Designing a minibinder for a DUF370 protein, trial by trial

The target is a DUF370 domain-containing protein from Bacillales, and the sequence used here may be just one domain of it.

Target: MYVDVGFSNYVEANKIVTISRPDSSPIRRMAQKAKEEGRYIDLTQGKKTRSVIVSSDQKGTIIIGSAVQTSTIISRLDRARAKYDSASIGEIKTLELIGEGSSEQ

The starting design is an 84-residue minibinder: MEKIEVSEDGRELKFEADGKTIEFKVDEDNKLYVRKNGSKWKEIEGVEVNFYPRPIKEKDNPDFIRKVKVLAEVLELFLEDLEQ

A model of the two together, with the target as the first chain:
């Protein structure tokens, strides 16, 4: 399952560790170190960075700069999780079809 | 040895390694609290934690353990910044 992080760039939902605002000191330091180590991916296409995503898999940890607001990425991630849980359980799919769920967050 | 304790809803987690403990919890208002080694809980703003897939069945999964290690590092940096 994938999450759109802006301009039709997708990140696998299960690799996302955190989603952060870009302006905090710890995040700025992590992003700078990642840039120096070649582990930073800028997906803003020159727009203002509005979120920083920490992603990790067996090959390592990368830091992604996105022009999409943190709240939007979180909403997209929550929607992906709800669909995964529904596919695993089956009964949740039925509830989503019948009653509009507030599973977005 | 690394130990992970996680609630069924994934909103509370304790990670223990090398005699150090990092814990987080997310309350009903989606506020993130973190503490190190049993100290006072401190609220962390501007970061959201992703527990996907559901963590209770995954605590022995190497991929989940790797993500928890990365998460602990991130949260520790935020705690250090608050303790300046």

The site centers on the target strand running from V17 to S20. Around it lie a helical stretch from S25 to M30, the segment from V54 to T61, and a helix carrying I74, L77, D78 and R81. The binder lays its fifth strand alongside the target strand and rests its second helix on the neighboring surface.

Every complex here is a computed model, so every binding outcome is a prediction, not a measurement. Each trial makes its substitutions on the running best, initially the starting design.

Trial 1. Predicted binding after G46->P is about the same. The binder's loop glycine makes a backbone hydrogen bond with target R21, while proline, which has no amide hydrogen to donate, makes no lasting contact. Binder E45 picks up a hydrogen bond to target S24, which may compensate. The glycine stays.

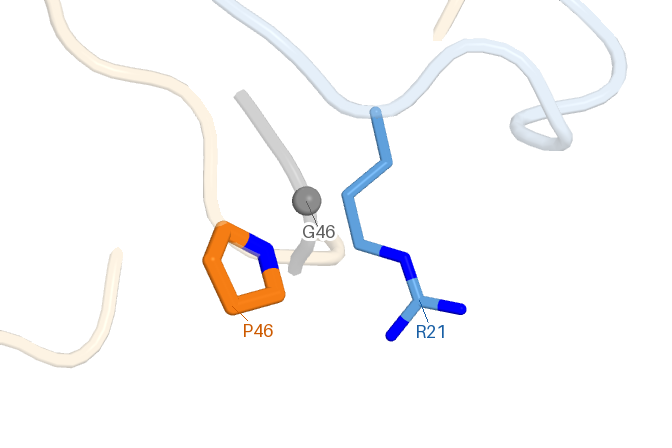
G46->P beside target R21, with the old side chain in gray, the new one in orange and target residues in blue. Throughout, dashed lines are the polar contacts of just the one model drawn; a bond that most other predictions lack is treated as absent in the text.

Trial 2. F51->Y with R66->F leaves an equally good binder in the model. Either ring at loop position 51 only grazes target R81. On the second helix, phenylalanine gives up the arginine's hydrogen bond to the target D57 backbone but lies against S56, D57, Q58 and G60. Broader packing may offset the lost bond. Neither substitution is kept.

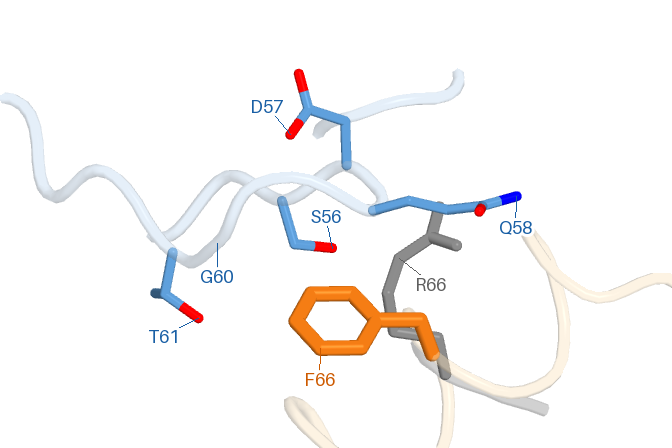
R66->F with target S56, D57, Q58, G60 and T61.

Trial 3. With F51->V, the binder is expected to bind about as well as before. The pose shifts, and the smaller side chain trades a glancing contact with target R81 for packing against V17. That hydrophobic contact brings no clear gain, so F51 remains.

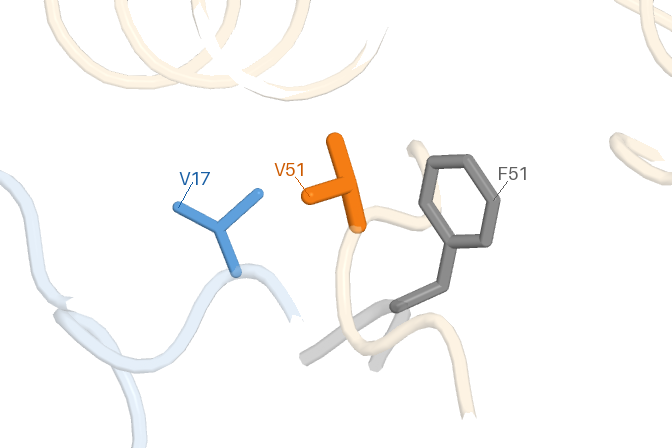
F51->V with target V17.

Trial 4. Variant R66->M is modeled as equivalent to the running best. Methionine loses the arginine's contacts with target D57 and Q58 and rests on G60, while binder V70 and V74 gain packing nearby. Together with trial 2, this suggests that position 66 can manage without a positive charge. The arginine stays.

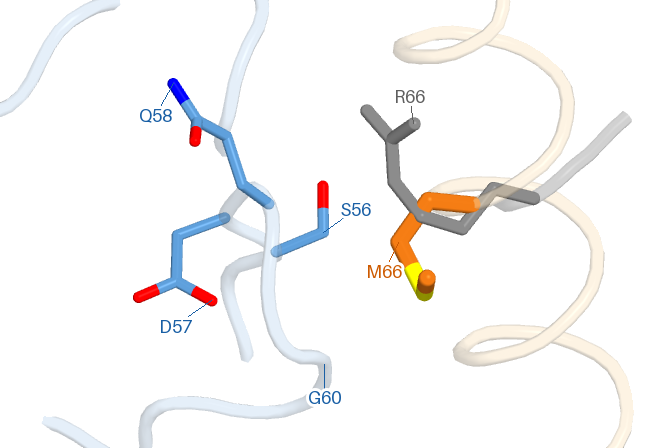
R66->M with target S56, D57, Q58 and G60.

Trial 5. E48->Y with Y52->I is likely neutral for binding. On the fifth strand, Y48 keeps the backbone hydrogen bond to target I19 and the contact with I74, then adds packing on I19 and a hydrogen bond to R81. In the following loop, isoleucine loses the tyrosine's contacts with target M1, N14, R81 and Y84. The two effects may cancel, and the pair is set aside.

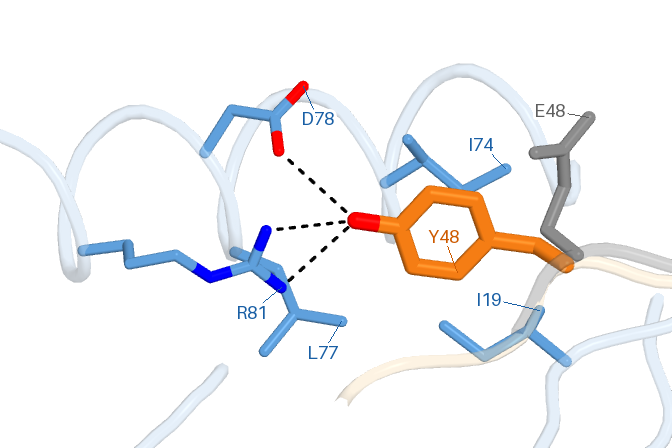
E48->Y with target I19, I74, L77, D78 and R81.

Trial 6. Predicted binding after E48->Y alone is stronger. In a shifted pose, the tyrosine retains the strand pairing, packs against target I19 and I74, and hydrogen bonds to both D78 and R81. A ring with a polar tip plausibly suits this greasy patch and its charged rim better than glutamate does. By comparison, Y52->I seems to have masked the gain in trial 5. This design becomes the running best.

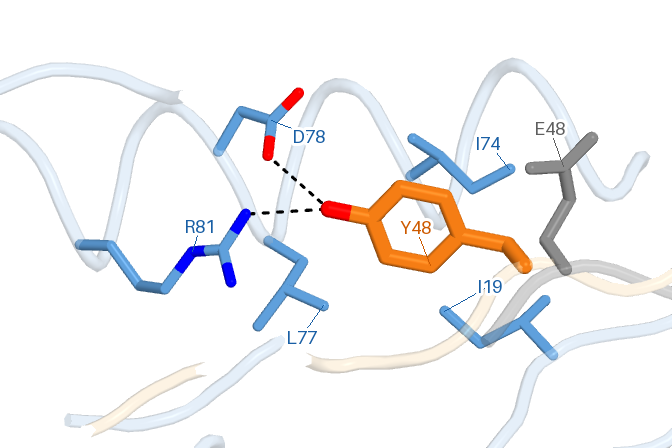
E48->Y with target I19, I74, L77, D78 and R81.

Trial 7. R54->M with E80->K leaves predicted binding essentially unchanged. In the running best, the binder's loop residue R54 only brushes target D85 and K93, and its helix residue E80 only brushes R29. Neither replacement holds a contact, which suggests that these fringe charges contribute little. Both substitutions are dropped.

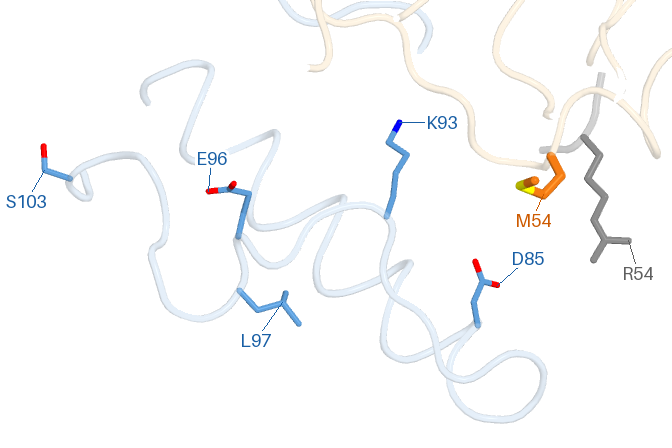
R54->M with target D85, K93, E96, L97 and S103.

Trial 8. As for D9->M with R11->Q, the binder ends up binding about as well as before in the model. Loop position 9 has no persistent target contact with either side chain. Glutamine at 11 loses the arginine's packing on target T94, apparently a dispensable contact. The running best is unchanged.

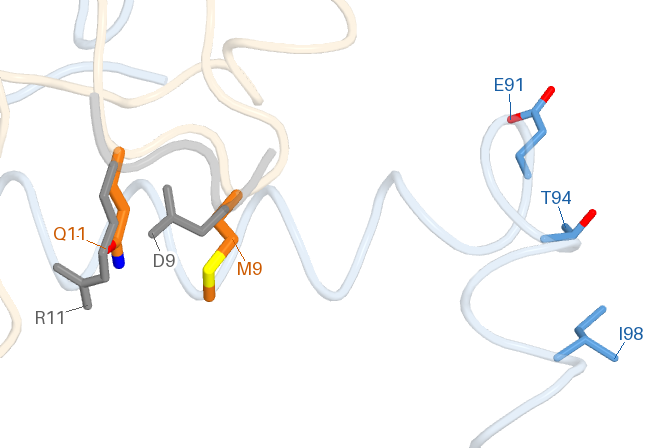
R11->Q and D9->M with target E91, T94 and I98.

Trial 9. Variant I56->A is predicted to match the running best. This position in the binder's first helix has no stable hold on the target before or after trimming. The pose moves and binder Y52 gains packing on target A13, to no clear benefit. The isoleucine stays.

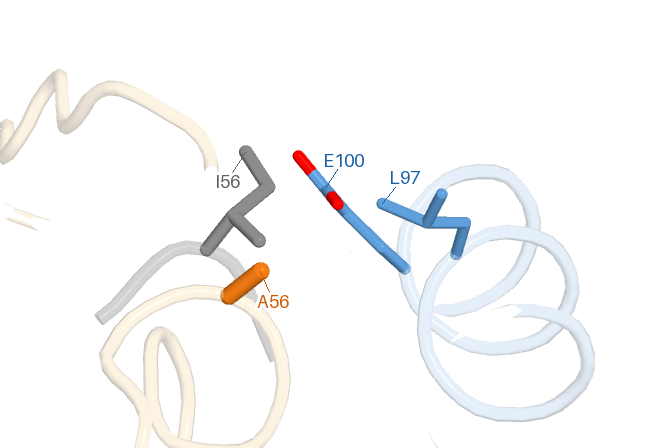
I56->A with target L97 and E100, the old binder laid onto the new pose.

Trial 10. R54->S is likely neutral relative to the running best. Serine swaps the arginine's faint contacts with target D85 and K93 for an equally faint one with I89. As in trial 7, the side chain here seems to matter little, and the substitution is not kept.

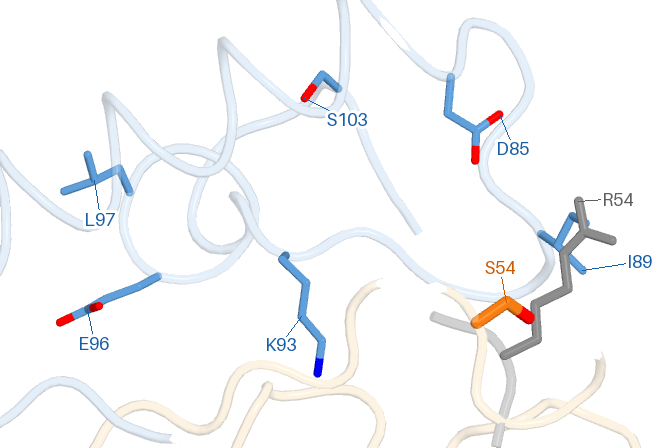
R54->S with target D85, I89, K93, E96, L97 and S103.

Trial 11. Computed binding after D63->R is about the same. The aspartate, on the binder's second helix, only skims target Q58, and arginine finds no regular partner. Reversing a charge so far toward the edge appears harmless but unproductive, so D63 remains.

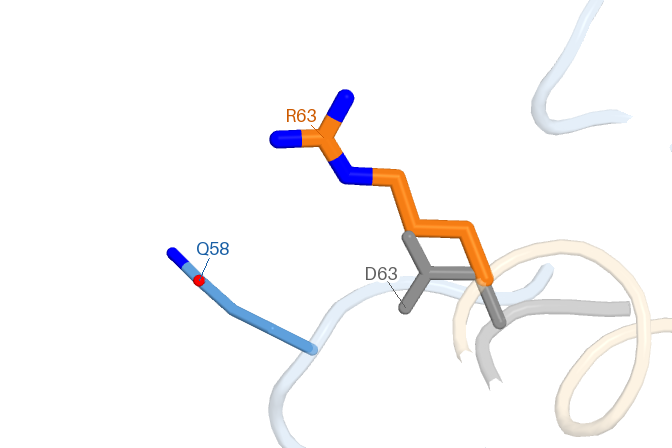
D63->R with target Q58.

Trial 12. E8->F with N50->Y leaves a weaker binder in the model. Loop position 8 has no steady target contact either way. On the fifth strand, N50 hydrogen bonds to target R81 and to the backbone of A13 and I16. Tyrosine keeps the strand pairing with V17 and bonds to the L77 backbone, but loses those three links, and binder Y48 loses its bonds to D78 and R81. The ring may be too bulky for a niche that suits a small amide, though E8->F could also be responsible. Neither is kept.

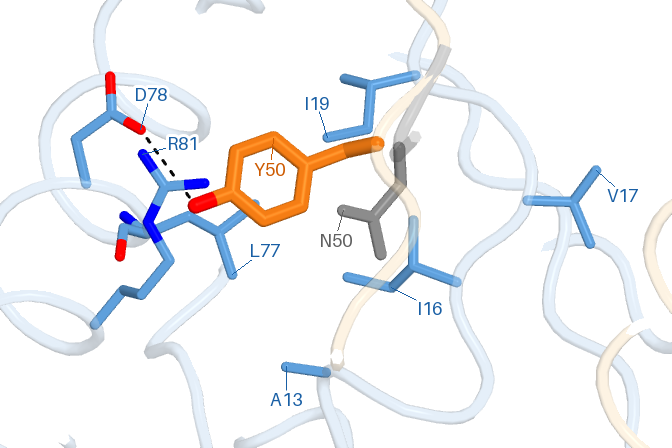
N50->Y with target A13, I16, V17, I19, L77, D78 and R81.

Trial 13. With D81->N, the binder is expected to bind about as well as before. This residue on the second helix still packs against target P26, but loses a hydrogen bond to S25 and a salt bridge with R29. Those bonds may be worth little where water can compete for them. The aspartate stays.

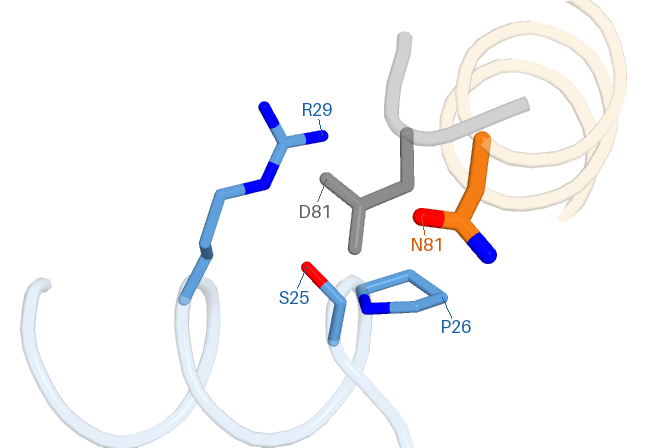
D81->N with target S25, P26 and R29.

Trial 14. The variant carrying K3->R and Y52->P is modeled as an improved binder. Position 3, on the first strand, makes no lasting target contact before or after. Proline gives up the tyrosine's packing on target R81 and Y84 and only grazes R81, so the contacts do not explain the gain. Proline might stiffen the loop in a useful shape, but neither substitution is tested alone. Both join Y48 in the new running best.

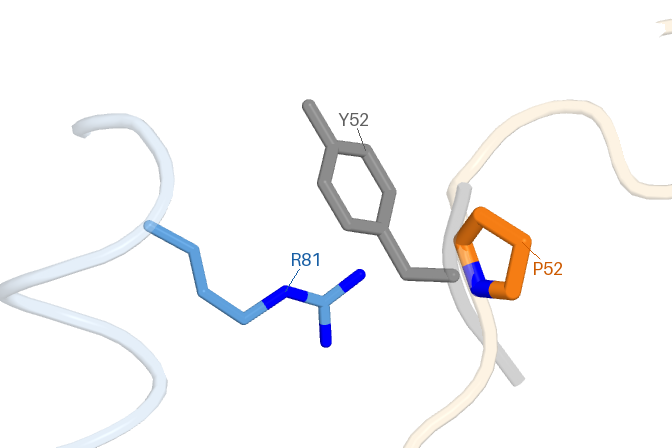
Y52->P with target R81, the old binder laid onto the new pose.

Trial 15. R66->E with L77->A is likely detrimental to binding. Both sit on the binder's second helix. Glutamate loses the arginine's hydrogen bonds to target S56 and D57 and its packing on D57 and Q58. Alanine loses the leucine's packing on target M30, although its backbone bonds to R29. Since uncharged replacements at 66 were tolerated, repulsion from D57 or the lost M30 contact are plausible causes, and this trial cannot separate them. The pair is discarded.

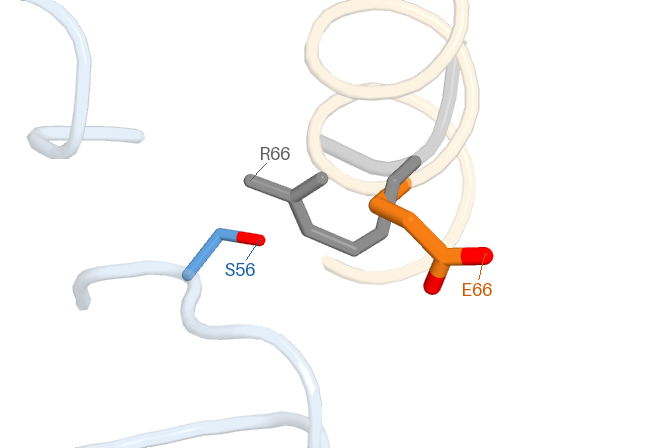
R66->E with target S56, the old binder laid onto the new pose.

Trial 16. Predicted binding after E8->V is weaker. The pose shifts, yet neither side chain holds a target contact, so the contacts offer no explanation. A hydrophobic residue may unsettle this binder loop, which is further reason not to blame trial 12 on N50->Y alone. The glutamate stays.

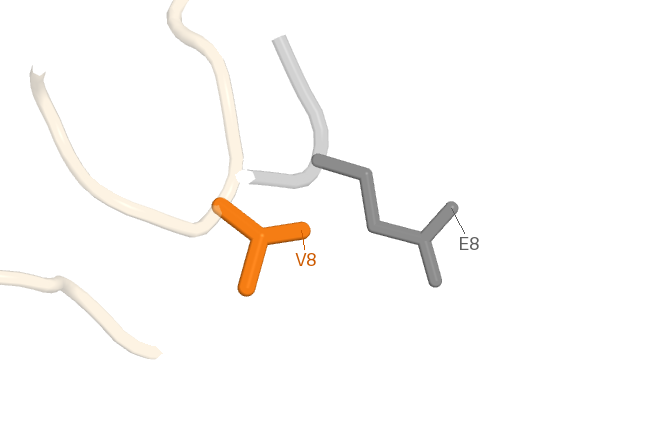
E8->V, with the old binder laid onto the new pose and no target residue close enough to draw.

The overall best is the design from trial 14, carrying K3->R, E48->Y and Y52->P. Its interface is modeled with confidence, and it is predicted to bind better than the starting design.

Final design: MERIEVSEDGRELKFEADGKTIEFKVDEDNKLYVRKNGSKWKEIEGVYVNFPPRPIKEKDNPDFIRKVKVLAEVLELFLEDLEQ

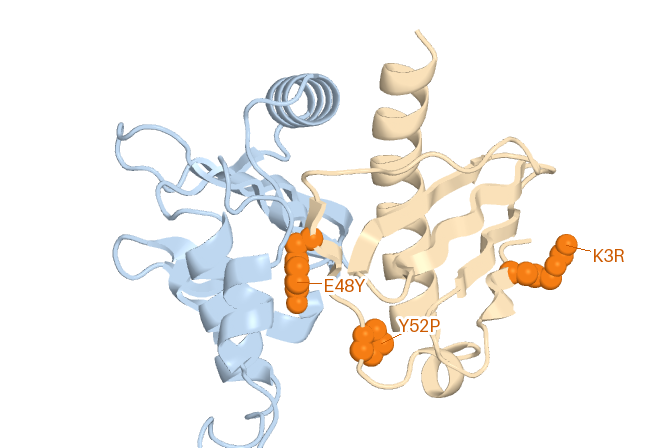
The whole final complex, with the target in pale blue, the binder in pale orange and side chains that differ from the start as orange spheres.

What does this target want? The predictions favor a binder strand paired with target V17 and I19 through positions 50 and 48. Tyrosine at 48 is the best-supported choice, covering target I19 and I74 while reaching D78 with its hydroxyl. At 50 they lean toward a small amide that can bond to the target backbone and R81. Proline at 52 and arginine at 3 are favored as a pair.

Along the second helix, the favored model sets hydrophobic V70, L77 and F78 against target V17, M30, and P26 with I27, respectively, and K67 bonds to the target N14 backbone. Of these, only L77 was varied. Position 66 accepts arginine, methionine or phenylalanine, and binder position 81 accepts aspartate or asparagine. Substitutions at 9, 11, 51, 54, 56, 63 and 80 make little predicted difference.

The predictions argue against valine at 8, even though it sits away from the interface. Phenylalanine at 8 with tyrosine at 50, and glutamate at 66 with alanine at 77, are also best avoided, with the caveat that each was tested only as a pair.